Shaping a helical minibinder against a putative bacterial 3-methyladenine DNA glycosylase

The binder covers a largely polar surface of a putative bacterial 3-methyladenine DNA glycosylase. Loops form most of this patch, with contributions from helix and strand, and its arginines, lysines and glutamates lie among a few aromatic and aliphatic side chains. All structures here are predicted, and every verdict on binding is computed from them rather than measured.

The target sequence is: MGRVLTKKFFDRSTIKVSKELLGKFLVRKDGRKTISATITEVEAYVGQRDLASHASRGKTERTKVMFGKPGQWYVYLIYGMYCCLNIVTEREEYPAAILIRGVEGISGPGRVCKYFKINKKLNEKQANKKTGLWIEDRGIKINPVRGKTSKTSAAPPARASNEVNPRSIKRGKRVGVDYAGAWKHKLWRFYL

The starting binder, 64 residues forming two helices, is: PMSIAELLDYSAKARGEIFAFYFGKYAYLRANGASPEELRRALDNKARELRHLDDEVEDLFEAR

Predicted starting complex, target first:
Amino acid sequence: MGRVLTKKFFDRSTIKVSKELLGKFLVRKDGRKTISATITEVEAYVGQRDLASHASRGKTERTKVMFGKPGQWYVYLIYGMYCCLNIVTEREEYPAAILIRGVEGISGPGRVCKYFKINKKLNEKQANKKTGLWIEDRGIKINPVRGKTSKTSAAPPARASNEVNPRSIKRGKRVGVDYAGAWKHKLWRFYL
Amino acid sequence: PMSIAELLDYSAKARGEIFAFYFGKYAYLRANGASPEELRRALDNKARELRHLDDEVEDLFEAR
Repeated sequence: MGRVLTKKFFDRSTIKVSKELLGKFLVRKDGRKTISATITEVEAYVGQRDLASHASRGKTERTKVMFGKPGQWYVYLIYGMYCCLNIVTEREEYPAAILIRGVEGISGPGRVCKYFKINKKLNEKQANKKTGLWIEDRGIKINPVRGKTSKTSAAPPARASNEVNPRSIKRGKRVGVDYAGAWKHKLWRFYL
Repeated sequence: PMSIAELLDYSAKARGEIFAFYFGKYAYLRANGASPEELRRALDNKARELRHLDDEVEDLFEAR
């Protein structure tokens, strides 16, 4: 049985929340079916000055949720077909969110959404059991970021280290943000 | 990894950018009749960005 992460958990520094989401479980209940998987890769988008963030273009009908209450889902389509799932962080009127890019066994934000049957109907909903999409802490221990930046990692650490010691957080550049000027170099992608 | 000198230079430049951005935003809001609460929110957001910068610099230092 896991502890459901509430609005208070998400009303904190986006970078700290991003790191703490690794090892938590994304949970989807759709009717009688419940599926869950460990979150393994996230990206942080922090503030209106972050040129990689949708919020850098200001508060629009699309982006207003990022300026809203923490713990809301922000779901949007890219290329007209792929959903991307984000959770809003920080206090109201400070635009920040975390993109969920991967769970155990599934890499890619669109593939995560497809597996969890996430669509735009979940946009602006609170992350809770009533909504049917939420995050749980199930007690998985994750080591903090080490002193190395992963820039060319081809594979995750060996499985033997996971059974003896908790997995460690790696960091890297966010994916697909070449348009973001100097902000493309921020190490705001965190993964296991 | 960044040297201590590089981290301090990065912090100083980023701090200046934060000040410039919120100076412009505050001036814009004031010129357009923003409420006292809207003005306070801009100042609160500036402070939050400075705190995020301090946290980022600390993370980069610890990653050395």

In the starting model, the binder's first helix reaches target Q48, R49 and K186, while its second runs from target E93 and Y94 past S13 to K19. Each trial mutates the best design so far and is judged against it.

The first trial makes A14K in the first helix, where the alanine only grazes target R49. According to the prediction, the binder becomes far worse at holding the target, and the mutation is dropped. No reliable bound arrangement emerges. A plausible cause is repulsion between the added positive charge and the target's arginine.

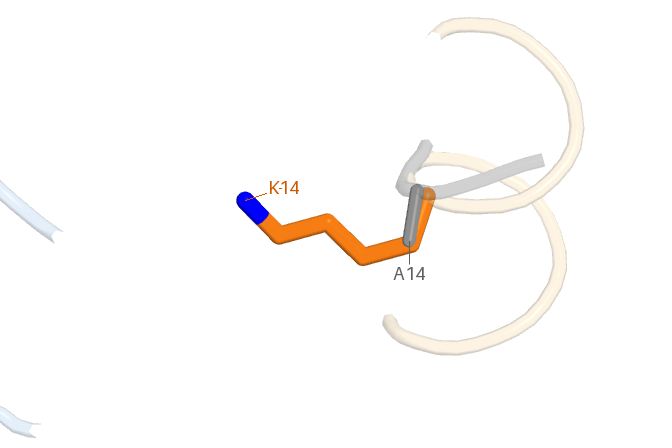
Close-up of A14K, with the old side chain gray and the new one orange; target residues, blue in these views, are too distant to be drawn here. Only one of the repeated predictions is pictured each time, with dashes for its possible hydrogen bonds; only those that persist from model to model count as bonds in the text.

The second trial, I18T, changes an isoleucine one turn along that also brushes target R49. Following this mutation, the complex shows greatly impaired predicted binding. The binder cannot be placed with confidence, which suggests that even light nonpolar contact matters here, or that threonine weakens the helix.

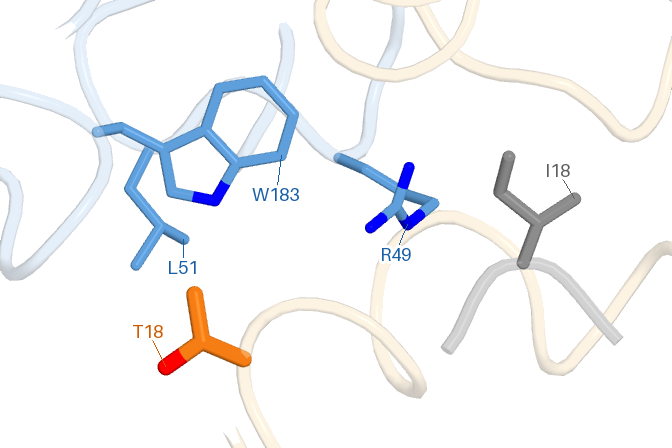
I18T overlaid on the earlier design's pose, with target R49, L51 and W183.

The third trial makes N45E in the second helix. The asparagine hydrogen-bonds to target R91 and the backbone of E93, and rests against Y94. The computed effect on binding is a large reduction, with no dependable model of the complex. Glutamate cannot donate a hydrogen bond as the amide does, and its charge may be unwelcome beside target E93.

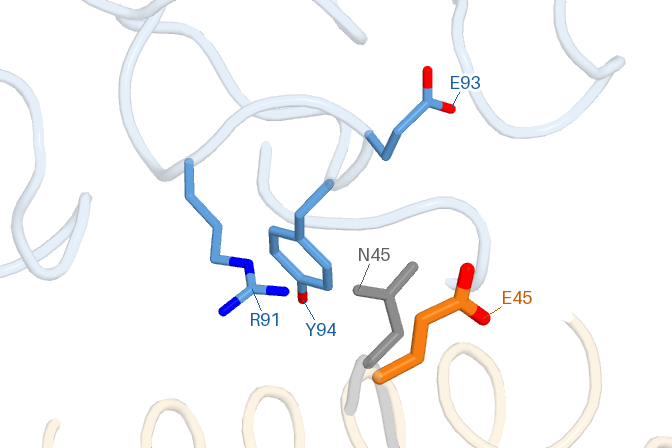
N45E beside target R91, E93 and Y94.

The fourth trial combines I18D and R48L. Binder I18 lightly touches target R49, while binder R48 forms a salt bridge with target E90 and lies against R91 and Y94. The pair is predicted to make the binder much worse at holding the target. Its position becomes uncertain, and neither mutation can be blamed alone, although the result fits a need for a nonpolar residue at binder position 18.

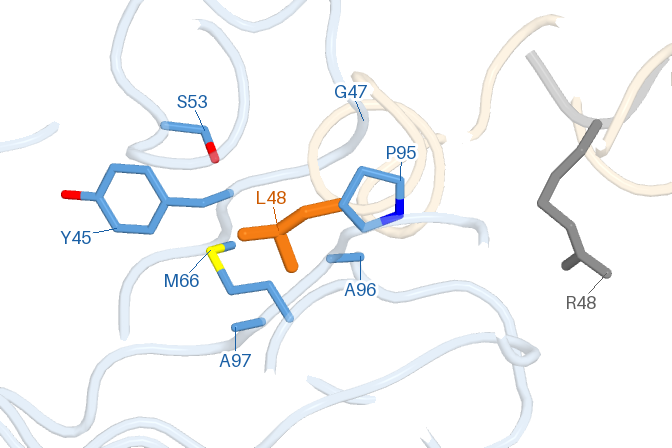
R48L overlaid on the earlier design's pose, with target residues including Y45, M66 and P95.

The fifth trial pairs A34G, in a binder loop without lasting target contact, with E49S. That glutamate forms a salt bridge with target R49, and both hydrogen-bonds to and leans on Y94. Following these mutations, the modelled complex shows impaired binding, and the starting design stays. No trustworthy arrangement is available to show whether a looser loop, the missing glutamate or their combination is responsible.

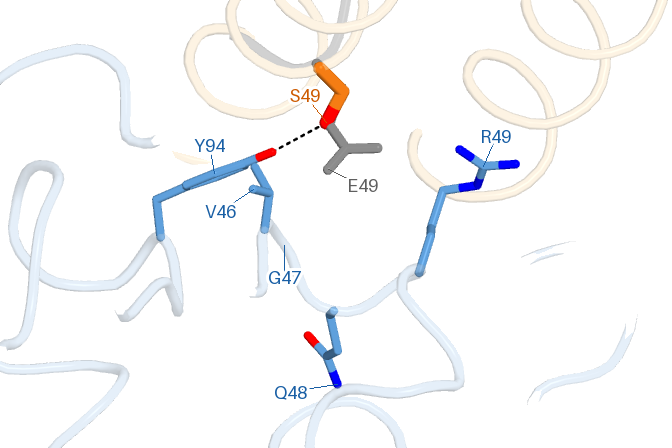
E49S with target V46, G47, Q48, R49 and Y94.

The sixth trial, N45Q, returns to the asparagine that meets target R91, E93 and Y94. The predicted effect is a large reduction in binding, and the binder has no well-defined placement. Glutamine keeps the amide but adds a methylene group, so this site probably depends on asparagine's exact reach.

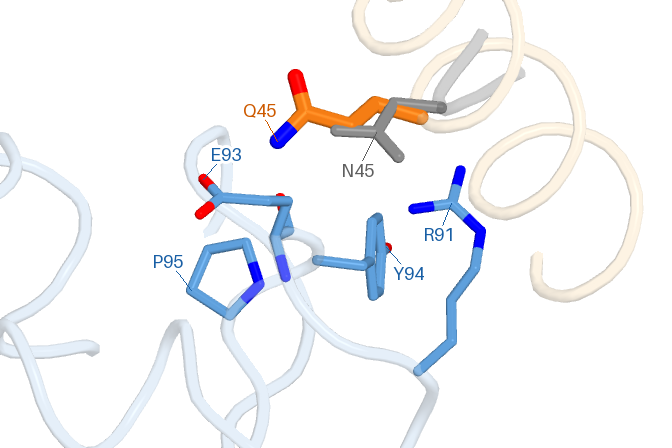
N45Q overlaid on the earlier design's pose, with target R91, E93, Y94 and P95.

The seventh trial makes A14Q and H52N. The alanine grazes target R49, and the histidine sits against target S13 and Y94 while hydrogen-bonding to E90. According to the prediction, the binder becomes far better at holding the target, and both mutations are carried forward. Binder Q14 only brushes target R49 and K186, whereas N52 meets target V46 and hydrogen-bonds to Y94. Binder D55 gains a hydrogen bond to target S13 and a salt bridge with K16, and binder E49 settles against target R49. The smaller residue at position 52 may let the helix seat more closely, though the mutations are not tested separately.

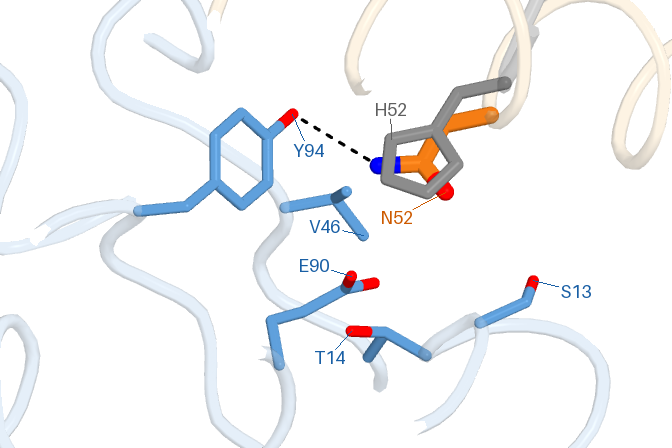
H52N among target S13, T14, V46, E90 and Y94.

The eighth trial, D59V, replaces an aspartate that now touches target I15 and forms salt bridges with K19 and R171. Following the mutation, the complex shows severely impaired computed binding. Valine contacts target K19, V145 and R171 but cannot pair with a charge. Elsewhere, binder N52 gains hydrogen bonds to target S13 and E90, while binder N45 loses its bond to target R91. The lost salt bridges are the likeliest explanation, and the aspartate stays.

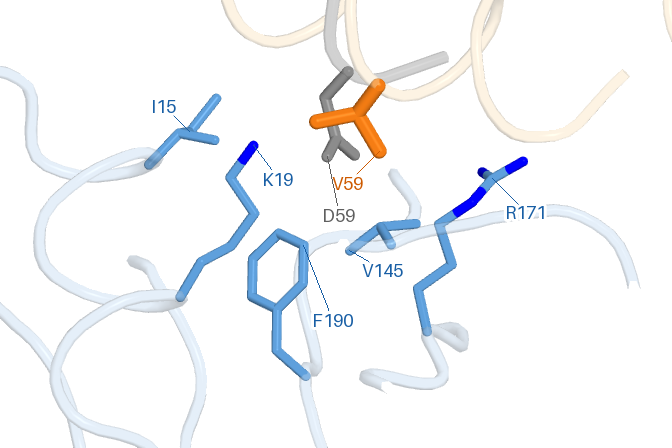
D59V with target I15, K19, V145, R171 and F190.

The ninth trial combines D55Q and E56D. Binder D55 bonds to target S13 and K16, and binder E56 pairs with target K186 while lying against I15 and W188. The expected effect on binding is a large reduction, and no convincing complex is obtained. Neutralizing one acid and shortening the other could each weaken the pairing with the target's lysines.

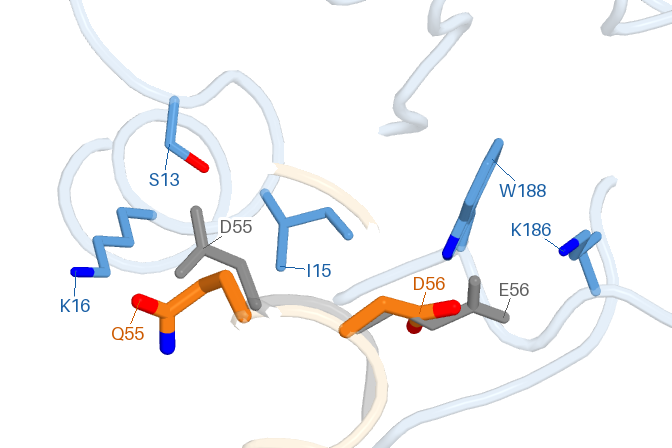
E56D and D55Q overlaid on the earlier design's pose, with target S13, I15, K16, K186 and W188.

The tenth trial makes R41F and N52F. Binder R41 sits near the like charge of target R91, and N52 contacts target V46 and Y94. The prediction has the binder holding the target less well, so neither is kept. Binder F41 rests on target E93 and F52 on target I15 and W188, but the binder shifts and its D55 loses the bonds to target S13 and K16. The bulky ring at position 52 may displace the helix.

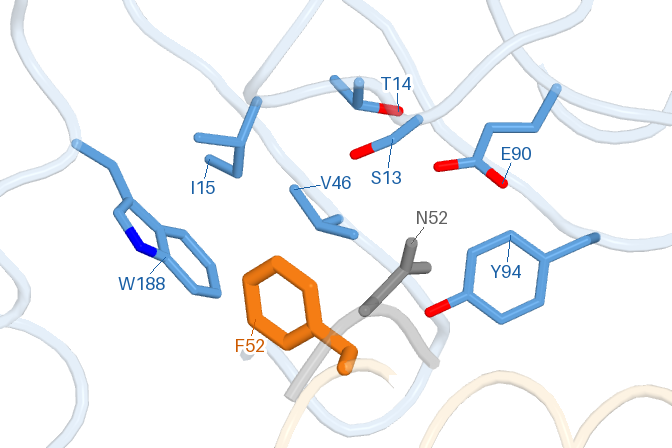
N52F with target residues including S13, I15, V46, Y94 and W188.

The eleventh trial pairs R41T with E49S, replacing the arginine near target R91 and the glutamate salt-bridged to target R49. Following these mutations, the complex shows improved predicted binding, and both join the best design so far. Binder T41 touches target E93, S49 hydrogen-bonds to target Y94, and Q14 gains a hydrogen bond to target K186. Relief of charge repulsion may outweigh the lost salt bridge. E49S also appeared in the unfavorable fifth trial, with a different partner and background, so its own contribution is unresolved.

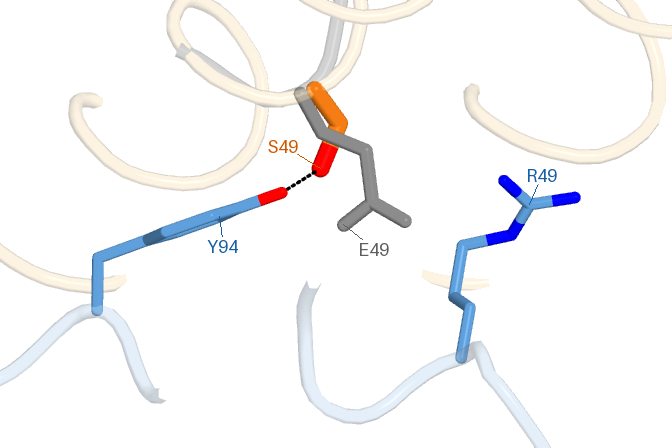
E49S with target R49 and Y94.

The twelfth trial makes E17Y and E56Y. Binder E17 forms a salt bridge with target R49, and E56 does so with target K186, alongside I15 and W188. The modelled effect is a large reduction in binding, leaving the binder's position unsettled. Bulky, neutral tyrosines probably cannot replace the charge pairing, though either mutation could dominate.

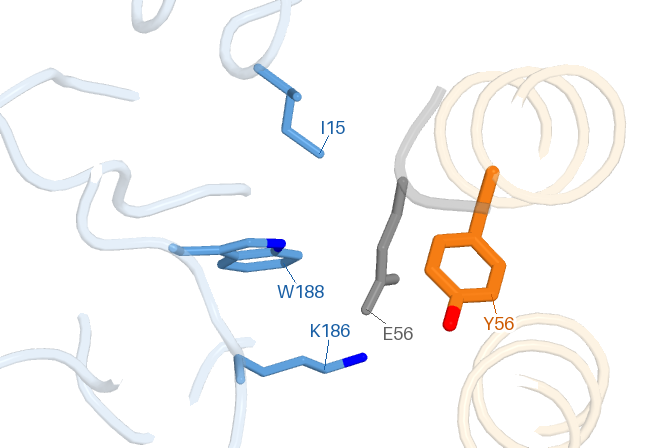
E56Y overlaid on the earlier design's pose, with target I15, K186 and W188.

The thirteenth trial, R48F, changes the binder arginine that pairs with target E90 and lies against Y94 and the positively charged R91. According to the prediction, it makes the binder better at holding the target, and it is carried forward. Phenylalanine keeps the packing against target R91 and Y94. Binder R51 now reaches target R12, N52 trades its hydrogen bond to target Y94 for one to S13, and binder E56 leaves target I15. An aromatic ring likely suits the flat faces of arginine and tyrosine without the repulsion, repaying the lost salt bridge.

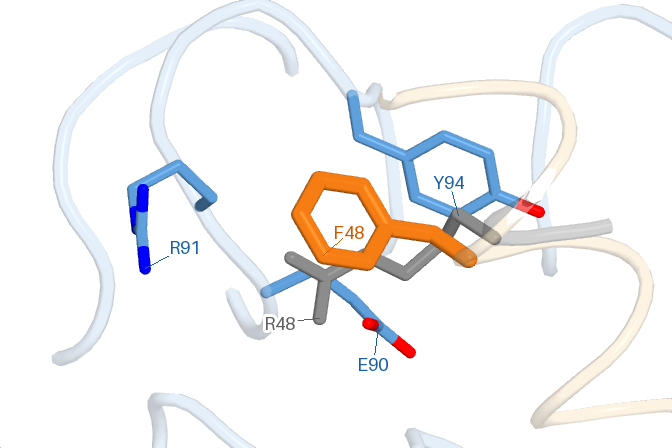
R48F with target E90, R91 and Y94.

The fourteenth trial combines E17W and N45W. The glutamate pairs with target R49, and the asparagine bonds to the backbone of target E93 and touches Y94. Following these mutations, computed binding is greatly impaired, with no credible bound arrangement. The result agrees with earlier losses at both positions, suggesting that large rings substitute poorly for these polar contacts.

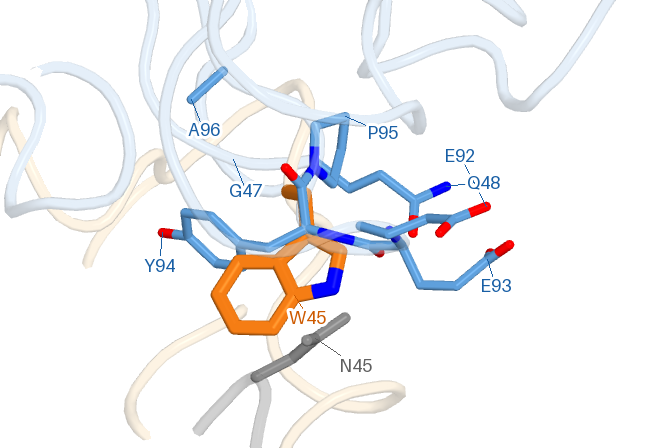
N45W overlaid on the earlier design's pose, with target residues including E92, E93, Y94 and P95.

The fifteenth trial makes L7I, at a first-helix position with no persistent target contact. The predicted effect on binding is a reduction, so leucine stays. Isoleucine makes no lasting contact either, and binder E62 gains a salt bridge with target R171. The contacts do not explain the loss.

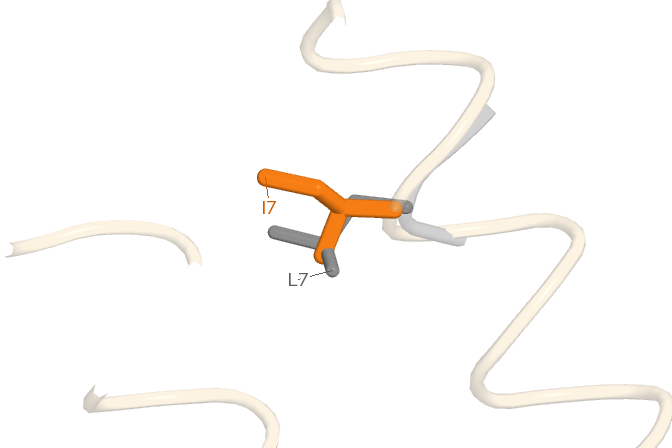
L7I, with no target residue near enough to be drawn.

The sixteenth trial makes D54E and F61V, at second-helix positions that do not consistently meet the target. The binder is predicted to be about as good at holding the target as before, and the pair is not adopted. Neither new residue engages the target, which probably accounts for the tolerance.

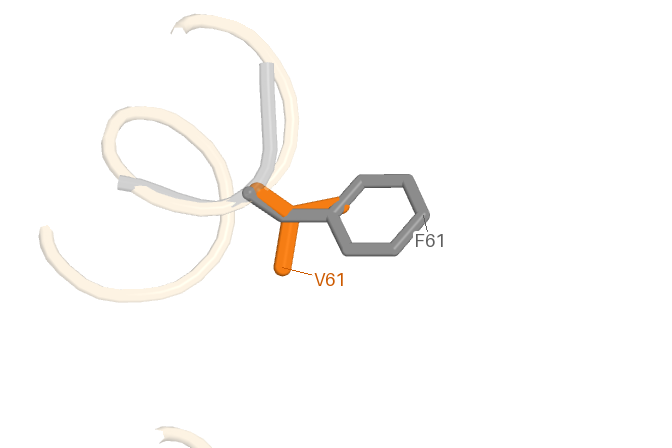
F61V, with no target residue within drawing distance.

The seventeenth trial pairs R51F with L60F. Binder R51 lies against target R12 and S13 and forms a salt bridge with E90, while L60 skims target L187. Following these mutations, the complex shows sharply impaired predicted binding, and both are discarded. The binder cannot be reliably placed. Losing the partner of target E90 is a plausible cause, but added bulk at binder position 60 may contribute.

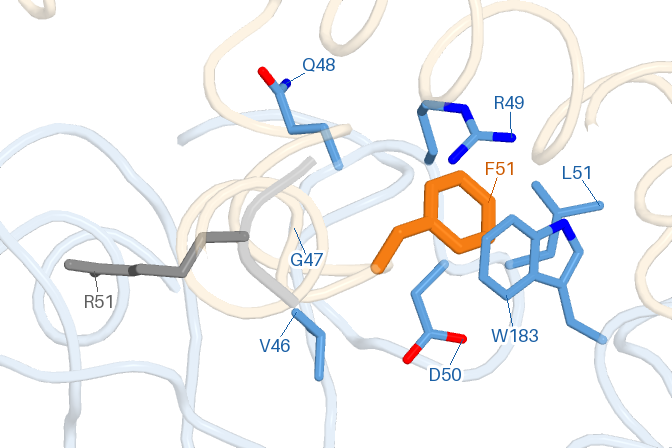
R51F overlaid on the earlier design's pose, with target residues including V46, Q48, R49 and W183.

The best design overall comes from the thirteenth trial. It carries A14Q, R41T, R48F, E49S and H52N, and is predicted to bind far better than the starting design.

Its sequence is: PMSIAELLDYSAKQRGEIFAFYFGKYAYLRANGASPEELRTALDNKAFSLRNLDDEVEDLFEAR

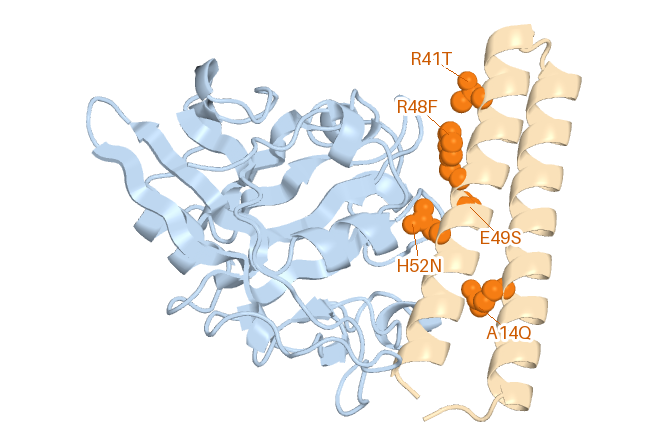
The whole final complex, with the target pale blue, the binder pale orange and the side chains that differ from the start as orange spheres.

Against this target, the predictions favor acidic binder residues facing the basic side chains: E17 for target R49, E56 for target K186, and D59 for target K19 and R171, supported by binder E62. Of these, only D59 is tested alone. Around target R91, E93 and Y94 they favor neutral binder residues, with an aromatic ring at 48, asparagine specifically at 45, and the small polar pair T41 and S49. Near target S13 and I15, the binder's compact N52 and D55 supply hydrogen bonds, while its R51 pairs with target E90. On the first helix, nonpolar I18 and F21 rest against target R49, Y10 and Q14 hydrogen-bond to target K186, and K25 does so to target Q48.

The predictions disfavor a positive charge at binder position 14, a polar residue at 18, a longer side chain at 45 and loss of the acid at 59. Paired mutations also caution against aromatic rings at 17, 51, 52 and 56, where charge pairing and close hydrogen bonding appear to matter more than added bulk.